# A nanobody against an acidic acyl carrier protein

The chemical problem at this site is a helix that mixes exposed hydrophobic side chains with carboxylates. A binder has to cover the greasy groups without stranding the charged ones, which are costly to take out of water unless they gain a partner.

The target is an acyl carrier protein from Actinomycetes, and the binder is a 122-residue nanobody. All structures and binding outcomes here come from computation rather than measurement.

Target sequence: MATYDEILRELPQIINKVAGTPIGEITPDKALVNDLQIDSLSMVEIVLVAEDTFNVKIPDEDLKDLVTISEVAGYIEREQA

Starting nanobody: QVQLVESGGGLVQAGGSLRLSCAASGRSISTYLVGWFRQAPGKERDIVAAINESGSRAYYADSVKGRFTISRDNAKNTVYLQMNSLKPEDTAVYYCNAKESPGGGRYALDSWGQGTQVTVSS

Structure prediction before any mutation:
């Protein structure tokens, strides 16, 4: 079971590998779409990779409310049980 | 640079089926994340389905789950979208998009096809 801090370290690696976004730009307060400009194709793959990595489900209806890196990480921490 | 050509669109009655193909040339598609998008007149281009490089992960929009299946055949350098139980709401131009997985830096290697029209009559 990953801690919030572990998720915050791993999630930028996933985003960098899928979308190419520089690690230094990926901070907890950044919005995935509005700040990091992650495109739709990359976004769906990032979510699927995160689900596999942390053993969690992130349905589209929950994902729409998760705007920032920190919000995604918090969701993953809460739901991985 | 990969080049993409969509085919398989057409006019079909509601409840019918179509299989779209996204044929790639110039480079192997095997290292590309590939998605199908659609755009109806006056609307934004929306993602419909996506498949990772190996075909081990696939995404479907809620509006098409259970009706559409994305697949890839890397030996044929082609990605498919099988569309079953078609509805008039599925009427759109369908595009494939391929994005190469970056090797640790930001690479802007997006490629889009020219689109194929799907029209579903009631």
């Amino acid at each position: 079971m990953a801690t919030y801090d572990e998720i915050l370290r791993e999630l930028p690696q996933i985003i960098n590998k899928v979308a190419g976004t520089p690690i230094g730009e990926i901070t907890p307060d950044k919005a995935l779409v509005n700040d990091l400009q992650i495109d739709s194709l990359s976004m769906v793959e990032i979510v699927l990779v995160a689900e596999d990595t942390f053993n969690v489900k992130i349905p589209d209806e929950d994902l729409k409310d998760l705007v920032t890196i920190s919000e995604v990480a918090g969701y993953i921490e809460r739901e991985q049980a | 640079q990969v080049q993409l050509v969509e085919s398989g669109g057409g006019l079909v009655q509601a409840g019918g089926s179509l299989r779209l193909s996204c044929a790639a040339s110039g480079r192997s598609i095997s290292t590309y994340l590939v998605g199908w998008f659609r755009q109806a007149p006056g609307k934004e281009r929306d993602i419909v389905a996506a498949i990772n490089e190996s075909g081990s992960r696939a995404y479907y929009a809620d509006s098409v789950k259970g009706r559409f299946t994305i697949s890839r055949d890397n030996a044929k350098n082609t990605v498919y979208l099988q569309m079953n139980s078609l509805k008039p709401e599925d009427t759109a131009v369908y595009y494939c998009n391929a994005k190469e997985s970056p090797g640790g830096g930001r690479y802007a290697l997006d490629s889009w096809g020219q689109g194929t029209q799907v029209t579903v009559s009631s």

Numbering is sequential along each chain, not an antibody scheme. Each step swaps binder residues in the parent sequence, meaning the best design so far.

At the start, the binder's L33, F37 and I47 meet the target helix around S40, L41, V44 and E45. In CDR2, R57 pairs with target E45 and D52, and Y59 hydrogen-bonds to target D60. In CDR3, K99 and R106 pair with target D39 and E25, respectively.

## The CDRs facing target L41 and E45

Step 1 is N52K+K99T, and the variant's predicted binding falls far below that of the parent sequence. In the parent, N52 in CDR2 grazes target E45 and K99 forms a salt bridge with target D39. The variant cannot be placed reliably. Losing that bridge is a plausible cost, but the swaps cannot be judged separately.

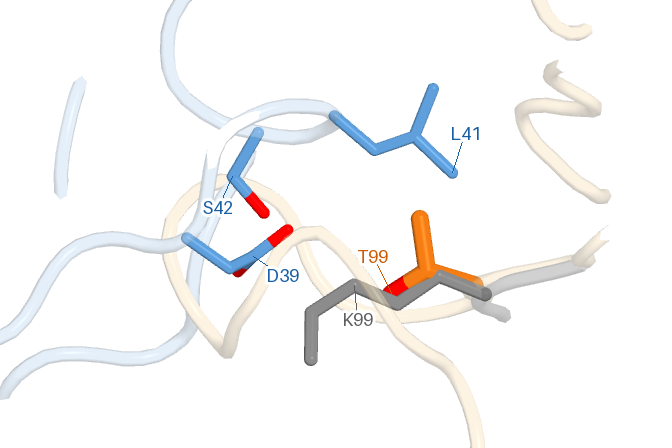
K99T on the earlier pose near target D39, L41 and S42, with the old side chain gray, the new one orange and target residues blue. The close-ups each come from a single predicted structure, whose polar contacts are dashed; the discussion ignores those that don't recur across predictions.

Step 2, G35D+N97R, yields a binder expected to grip much less firmly. Both original residues, in CDR1 and CDR3, only brush target L41. R97 gains a salt bridge with target E45, but D35 puts a negative charge near that same glutamate. The pose shifts, separating L33 from target L41 and breaking R57's bridge to target E45. A new ion pair can come at the expense of existing contacts.

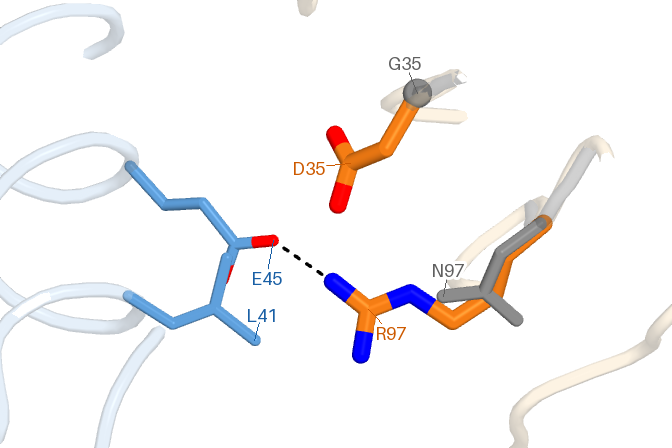
G35D+N97R near target L41 and E45, with the old binder laid onto the new pose.

Carrying L33W+G35E in step 3, the nanobody is probably a far weaker binder. L33 had rested against target L41 and E45, with G35 at the edge of L41, and now no dependable pose emerges. The bulky indole may crowd the helix, or the added carboxylate may repel it.

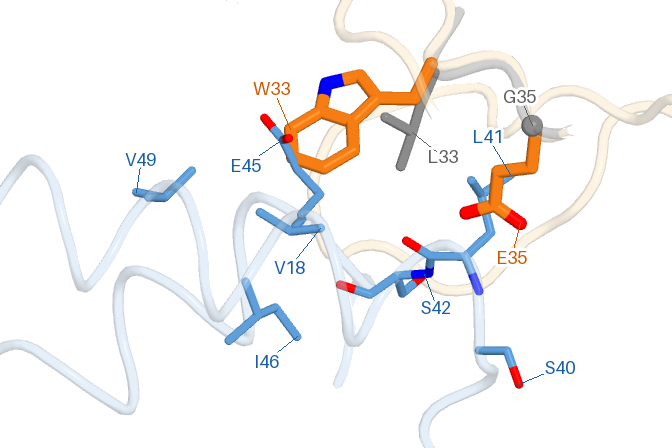
L33W+G35E on the earlier pose, among target L41, S42, E45 and their neighbours.

Step 4, R57P, is likely a setback. The arginine lay along target E45, L48 and V49 and formed salt bridges with E45 and D52. Proline keeps no steady contact, and the pose shifts, taking I47 off target V44. Arginine's long, positively tipped chain seems suited to this mixed surface, although proline may also distort CDR2.

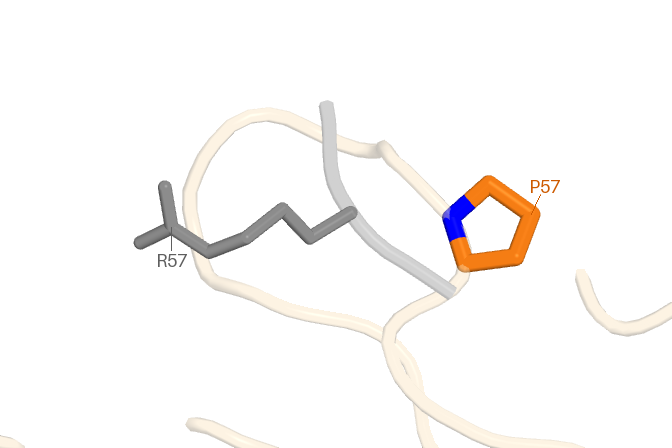
R57P with the old binder laid onto the new pose, where no target residue is close enough to draw.

My guess for step 5 is that V34I+G35N greatly weakens binding. Both CDR1 positions originally skim target L41. I34 has no steady contact, while N35 hydrogen-bonds to target E45. As in step 2, the pose shifts, L33 leaves target L41 and R57 loses its bridge to target E45. Asparagine is neutral, so repulsion cannot be the whole story at position 35; there may be little room for a side chain.

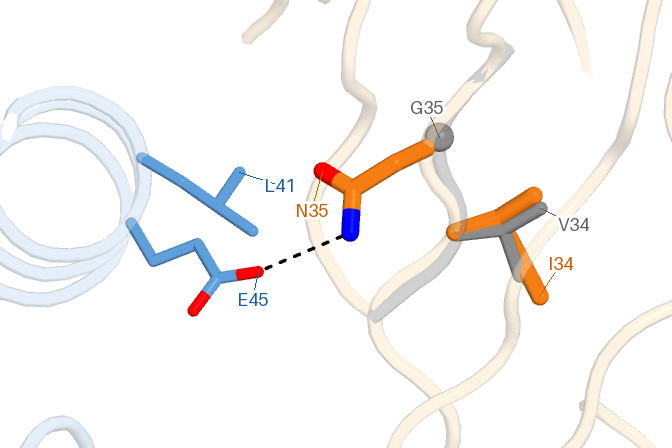
V34I+G35N near target L41 and E45, with the old binder laid onto the new pose.

## CDR2 and CDR1 along the helix

Relative to the parent sequence, N52Y in step 6 sharply weakens the predicted association. Where asparagine hardly reached target E45, tyrosine lies against E45 and L48 and hydrogen-bonds to the E45 backbone. However, the salt bridges from R57 to target E45 and from K99 to target D39 disappear. The ring may disturb more than it adds.

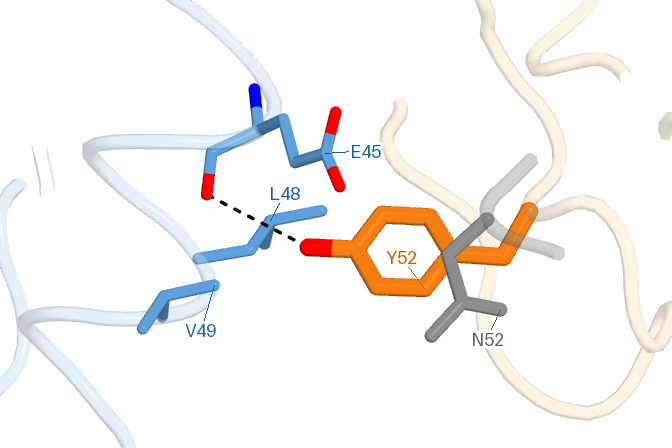
N52Y beside target E45, L48 and V49.

In step 7, the G35D+Y59F variant is predicted to underperform the parent sequence by a wide margin. D35 again approaches target E45. F59 keeps the tyrosine's contact with target V44 but lacks the hydroxyl that bonded to target D60, and the binder adopts a different pose. Either swap could be responsible.

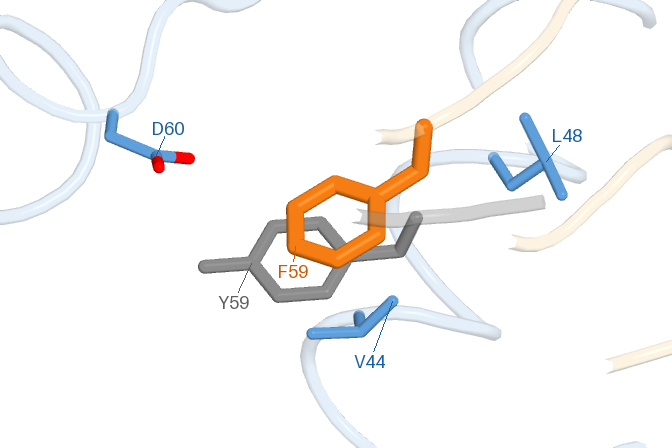
Y59F near target V44, L48 and D60.

Step 8, L33F, yields a binder predicted to grip more firmly, and it becomes the parent sequence. Leucine touched target L41 and E45; phenylalanine also reaches V44 and L48. A flat, nonpolar ring plausibly covers this stripe of the helix more completely.

The neighbours rearrange too. R57 trades target E45 for E51. K99 leaves target D39, contacts S42 and hydrogen-bonds to the V18 backbone. In this new parent, K99 also forms a salt bridge with target E45, and S101 hydrogen-bonds to it.

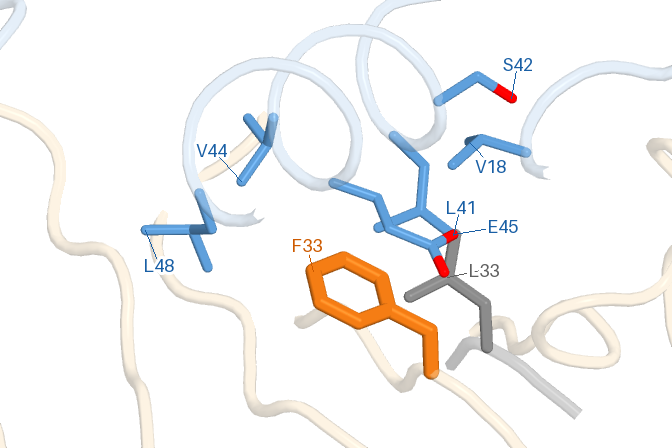
L33F among target L41, V44, E45 and L48.

With F33T+G105L in step 9, the nanobody is probably a much weaker binder. Threonine hydrogen-bonds to target E45 and still touches L41, but falls short of V44 and L48. In CDR3, G105's backbone hydrogen bond with target V18 gives way to a leucine contact with target G20. Reduced coverage of the helix is a reasonable suspect, though the loop changes as well.

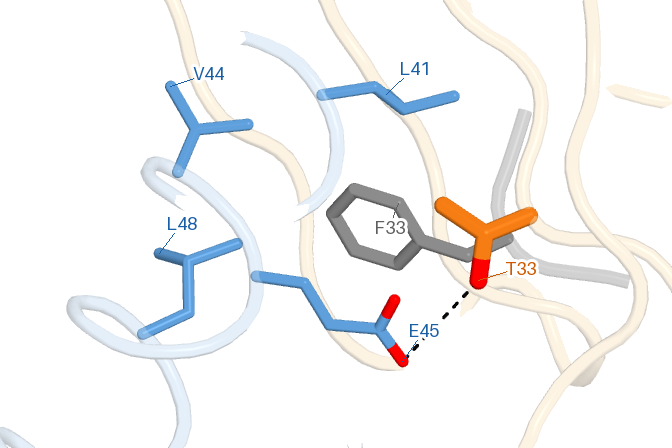
F33T beside target L41, V44, E45 and L48.

## CDR3 and its neighbours across the interface

Step 10, Y107P, is likely a wash, and the parent sequence stays. The CDR3 tyrosine contacted target D39 and L41 and hydrogen-bonded to D39, whereas proline only grazes D39. Those contacts apparently contribute little, or proline compensates in some way they do not reveal.

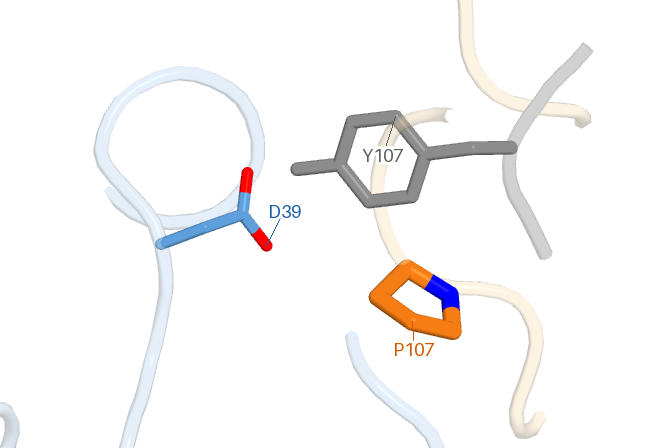
Y107P near target D39, with the old binder laid onto the new pose.

I expect step 11, Y59D+P102N, to weaken binding. D59 touches target V44 and L48, but replaces a hydrogen bond to target D60 with a like charge. Position 102 in CDR3 skims target K17 before and after. K99 also returns to target D39, and both it and S101 lose their bonds to target E45. Repulsion at position 59 may contribute.

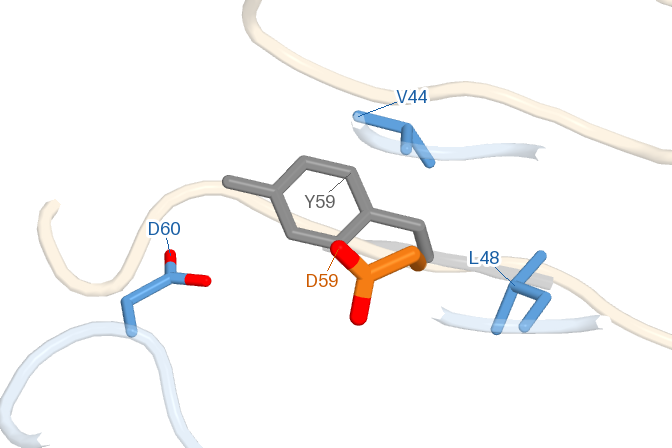
Y59D near target V44, L48 and D60.

In step 12, V34A+K99T greatly weakens the modelled association relative to the parent sequence. V34 scarcely met target L41, but K99 lay against target L41 and S42 while bonding to E45 and the V18 backbone. As with K99T in step 1, the variant has no reliable placement. The lysine is the common suspect, though neither step isolates it.

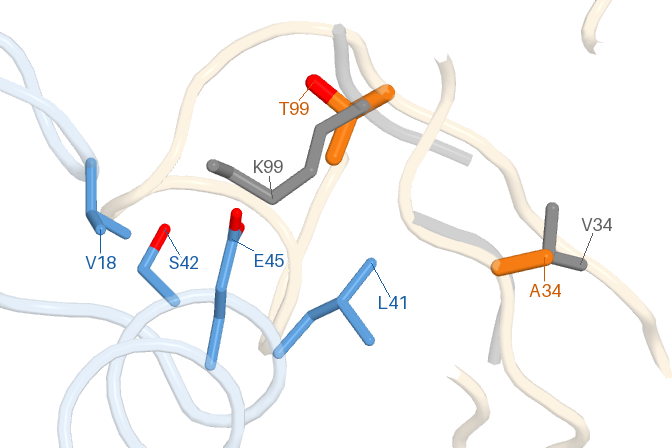
V34A+K99T on the earlier pose, near target V18, L41, S42 and E45.

The F33L+S101G variant of step 13 is predicted to fall well short of the parent sequence. Leucine gives up target V44 and L48, and glycine removes the serine's hydrogen bond to target E45. The pose shifts, with R57 back at target E45 and K99 at target D39. Undoing step 8 probably explains some of the loss, and S101G may add to it.

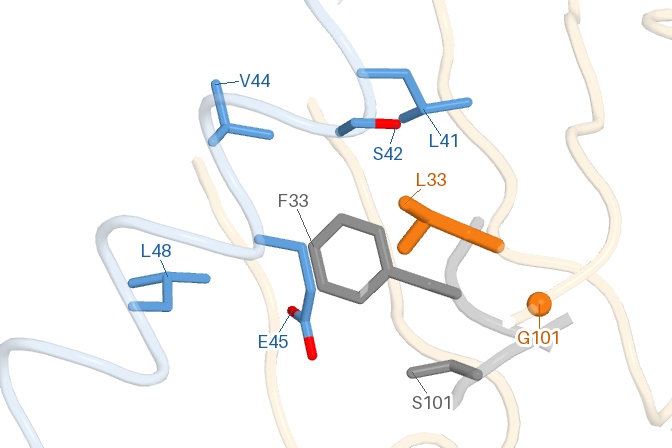
F33L+S101G beside target L41, S42, V44, E45 and L48.

Step 14, Y59H, yields a binder expected to hold less firmly. Histidine contacts target V44 and L48 but loses the hydrogen bond to target D60. Phenylalanine and aspartate lost it too, and this single swap gives the clearest hint that tyrosine's long reach to the carboxylate matters.

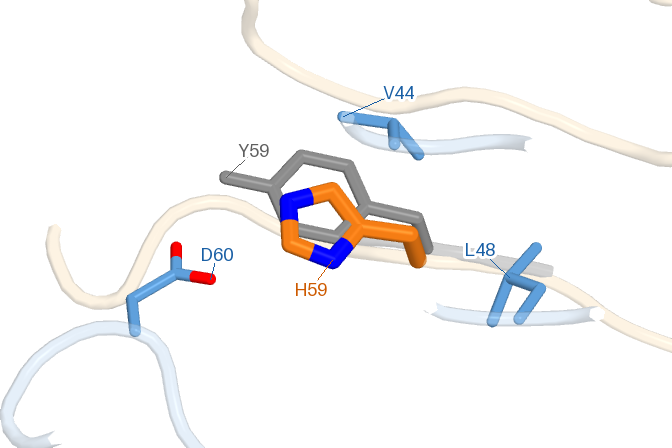
Y59H near target V44, L48 and D60.

Carrying K99Q in step 15, the nanobody is probably a far weaker binder. Glutamine still lies against target L41 and S42 and hydrogen-bonds to S42 and E45. The salt bridge to E45 and the bond to the target's V18 backbone are gone, however, and R57 loses target L48 and E51. A neutral amide appears to be a poor substitute for a positive charge here.

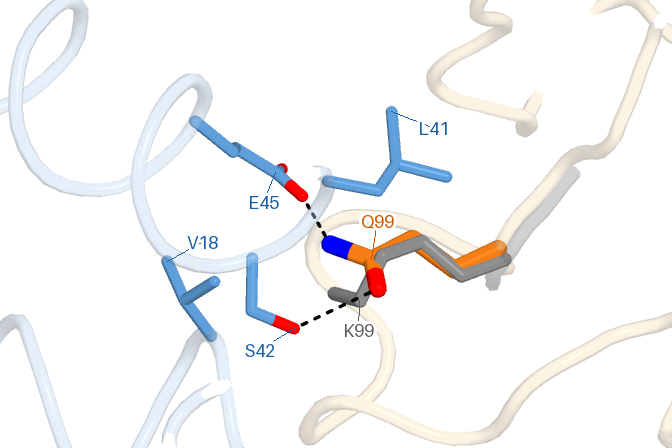
K99Q among target V18, L41, S42 and E45.

Step 16, F33L+K99G, is likely a large setback. Glycine retains none of the lysine's steady contacts. In a shifted pose, L33 meets target S40, L41 and V44 but misses E45 and L48, and I47 leaves target L41. This fits the earlier results at both positions without showing which swap costs more.

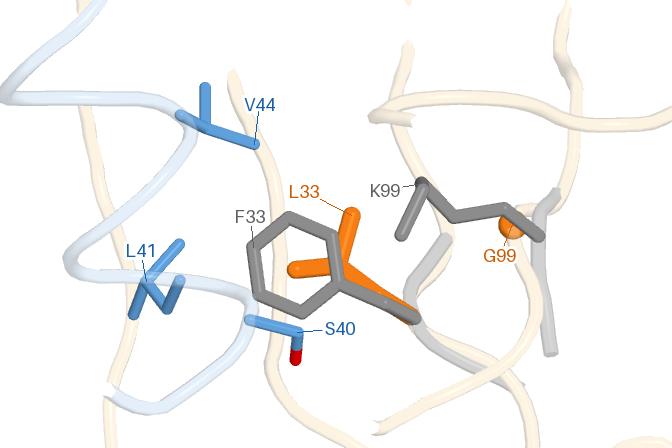
F33L+K99G near target S40, L41 and V44, with the old binder laid onto the new pose.

## The CDR3 tip and the stretch around target N16

My guess for step 17 is that G105D+D110T strengthens binding, and both swaps enter the parent sequence. G105 shared a backbone hydrogen bond with target V18; D105 instead hydrogen-bonds to target N16. Position 110 has no steady target contact in either form. Elsewhere, F37, N97 and K99 gain contacts with target S40, L41 and V18, respectively. Net charge is unchanged, so the benefit may come from a better-seated CDR3, but neither swap can be credited alone.

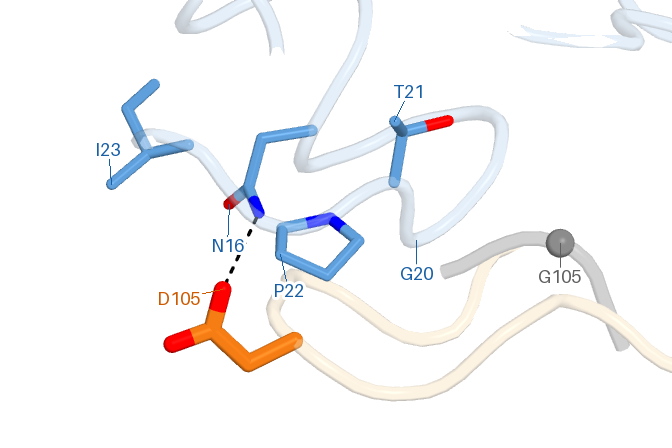
G105D near target N16, G20, T21, P22 and I23, with the old binder laid onto the new pose.

Relative to this parent sequence, G104P+D105A in step 18 weakens the predicted association. G104 brushed target N16 and K17, while P104 has no steady contact. A105 touches target A19 but loses the bond to N16, and the new F37 and N97 contacts vanish. The missing carboxylate or proline's rigidity could unseat the loop.

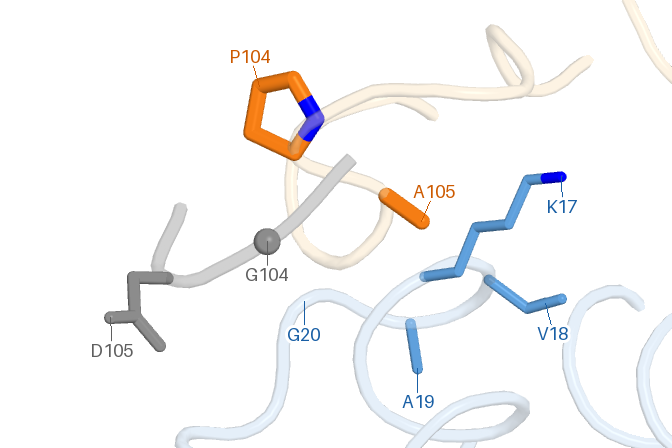
G104P+D105A near target K17, V18, A19 and G20, with the old binder laid onto the new pose.

In step 19, the F33Y+G104I variant's computed binding trails the parent sequence badly. Tyrosine keeps target L41 and E45 but loses V44 and L48, and isoleucine gives up glycine's light touch on target N16 and K17. S101 loses its bond to target E45, and G103 its backbone bond with target K17. The added hydroxyl may misplace the ring, or the branched side chain may disrupt the CDR3 turn.

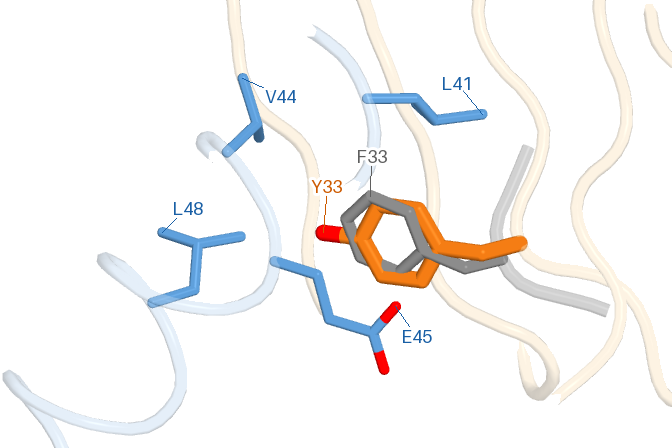
F33Y beside target L41, V44, E45 and L48.

## What this target wants

The best design is L33F+G105D+D110T, which has a confidently modelled interface and is predicted to bind far better than the starting nanobody.

Final sequence: QVQLVESGGGLVQAGGSLRLSCAASGRSISTYFVGWFRQAPGKERDIVAAINESGSRAYYADSVKGRFTISRDNAKNTVYLQMNSLKPEDTAVYYCNAKESPGGDRYALTSWGQGTQVTVSS

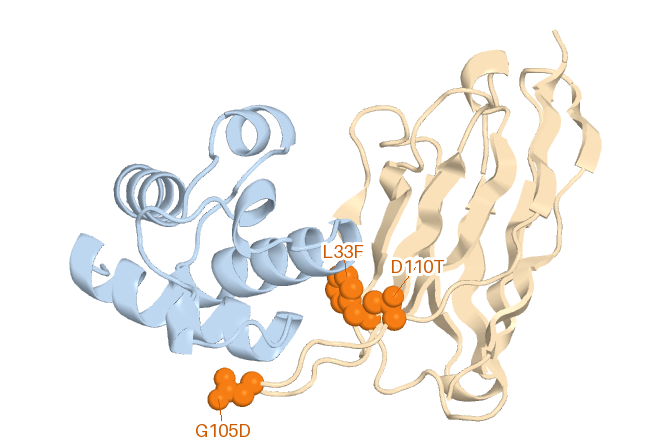
The final complex, with the target pale blue, the binder pale orange and side chains that differ from the start as orange spheres.

The predictions favor nonpolar cover for target L41, V44 and L48, supplied by F33 with support from framework F37 and I47. Phenylalanine beats leucine at position 33; tryptophan, threonine and tyrosine appear only in poorly performing pairs.

Around that patch, they favor long side chains that reach the target's acids: lysine at 99 for E45, arginine at 57 for E51 and D52, and tyrosine at 59 for D60. The binder's S101 also bonds to target E45, though its contribution is not isolated.

In CDR3, the favored combination is D105 with T110, keeping glycine at 104. The loop then forms backbone hydrogen bonds with target K17, A19 and G20, while D105 reaches target N16. Y107 ends up against target T21, P22 and E25, so its earlier tolerance of proline may no longer hold.

The predictions argue against removing the charge at 99, putting proline at 57 or enlarging N52. With less certainty, because the swaps came in pairs, they also argue against replacing G35 or G104 and against adding carboxylates beside target E45 or D60.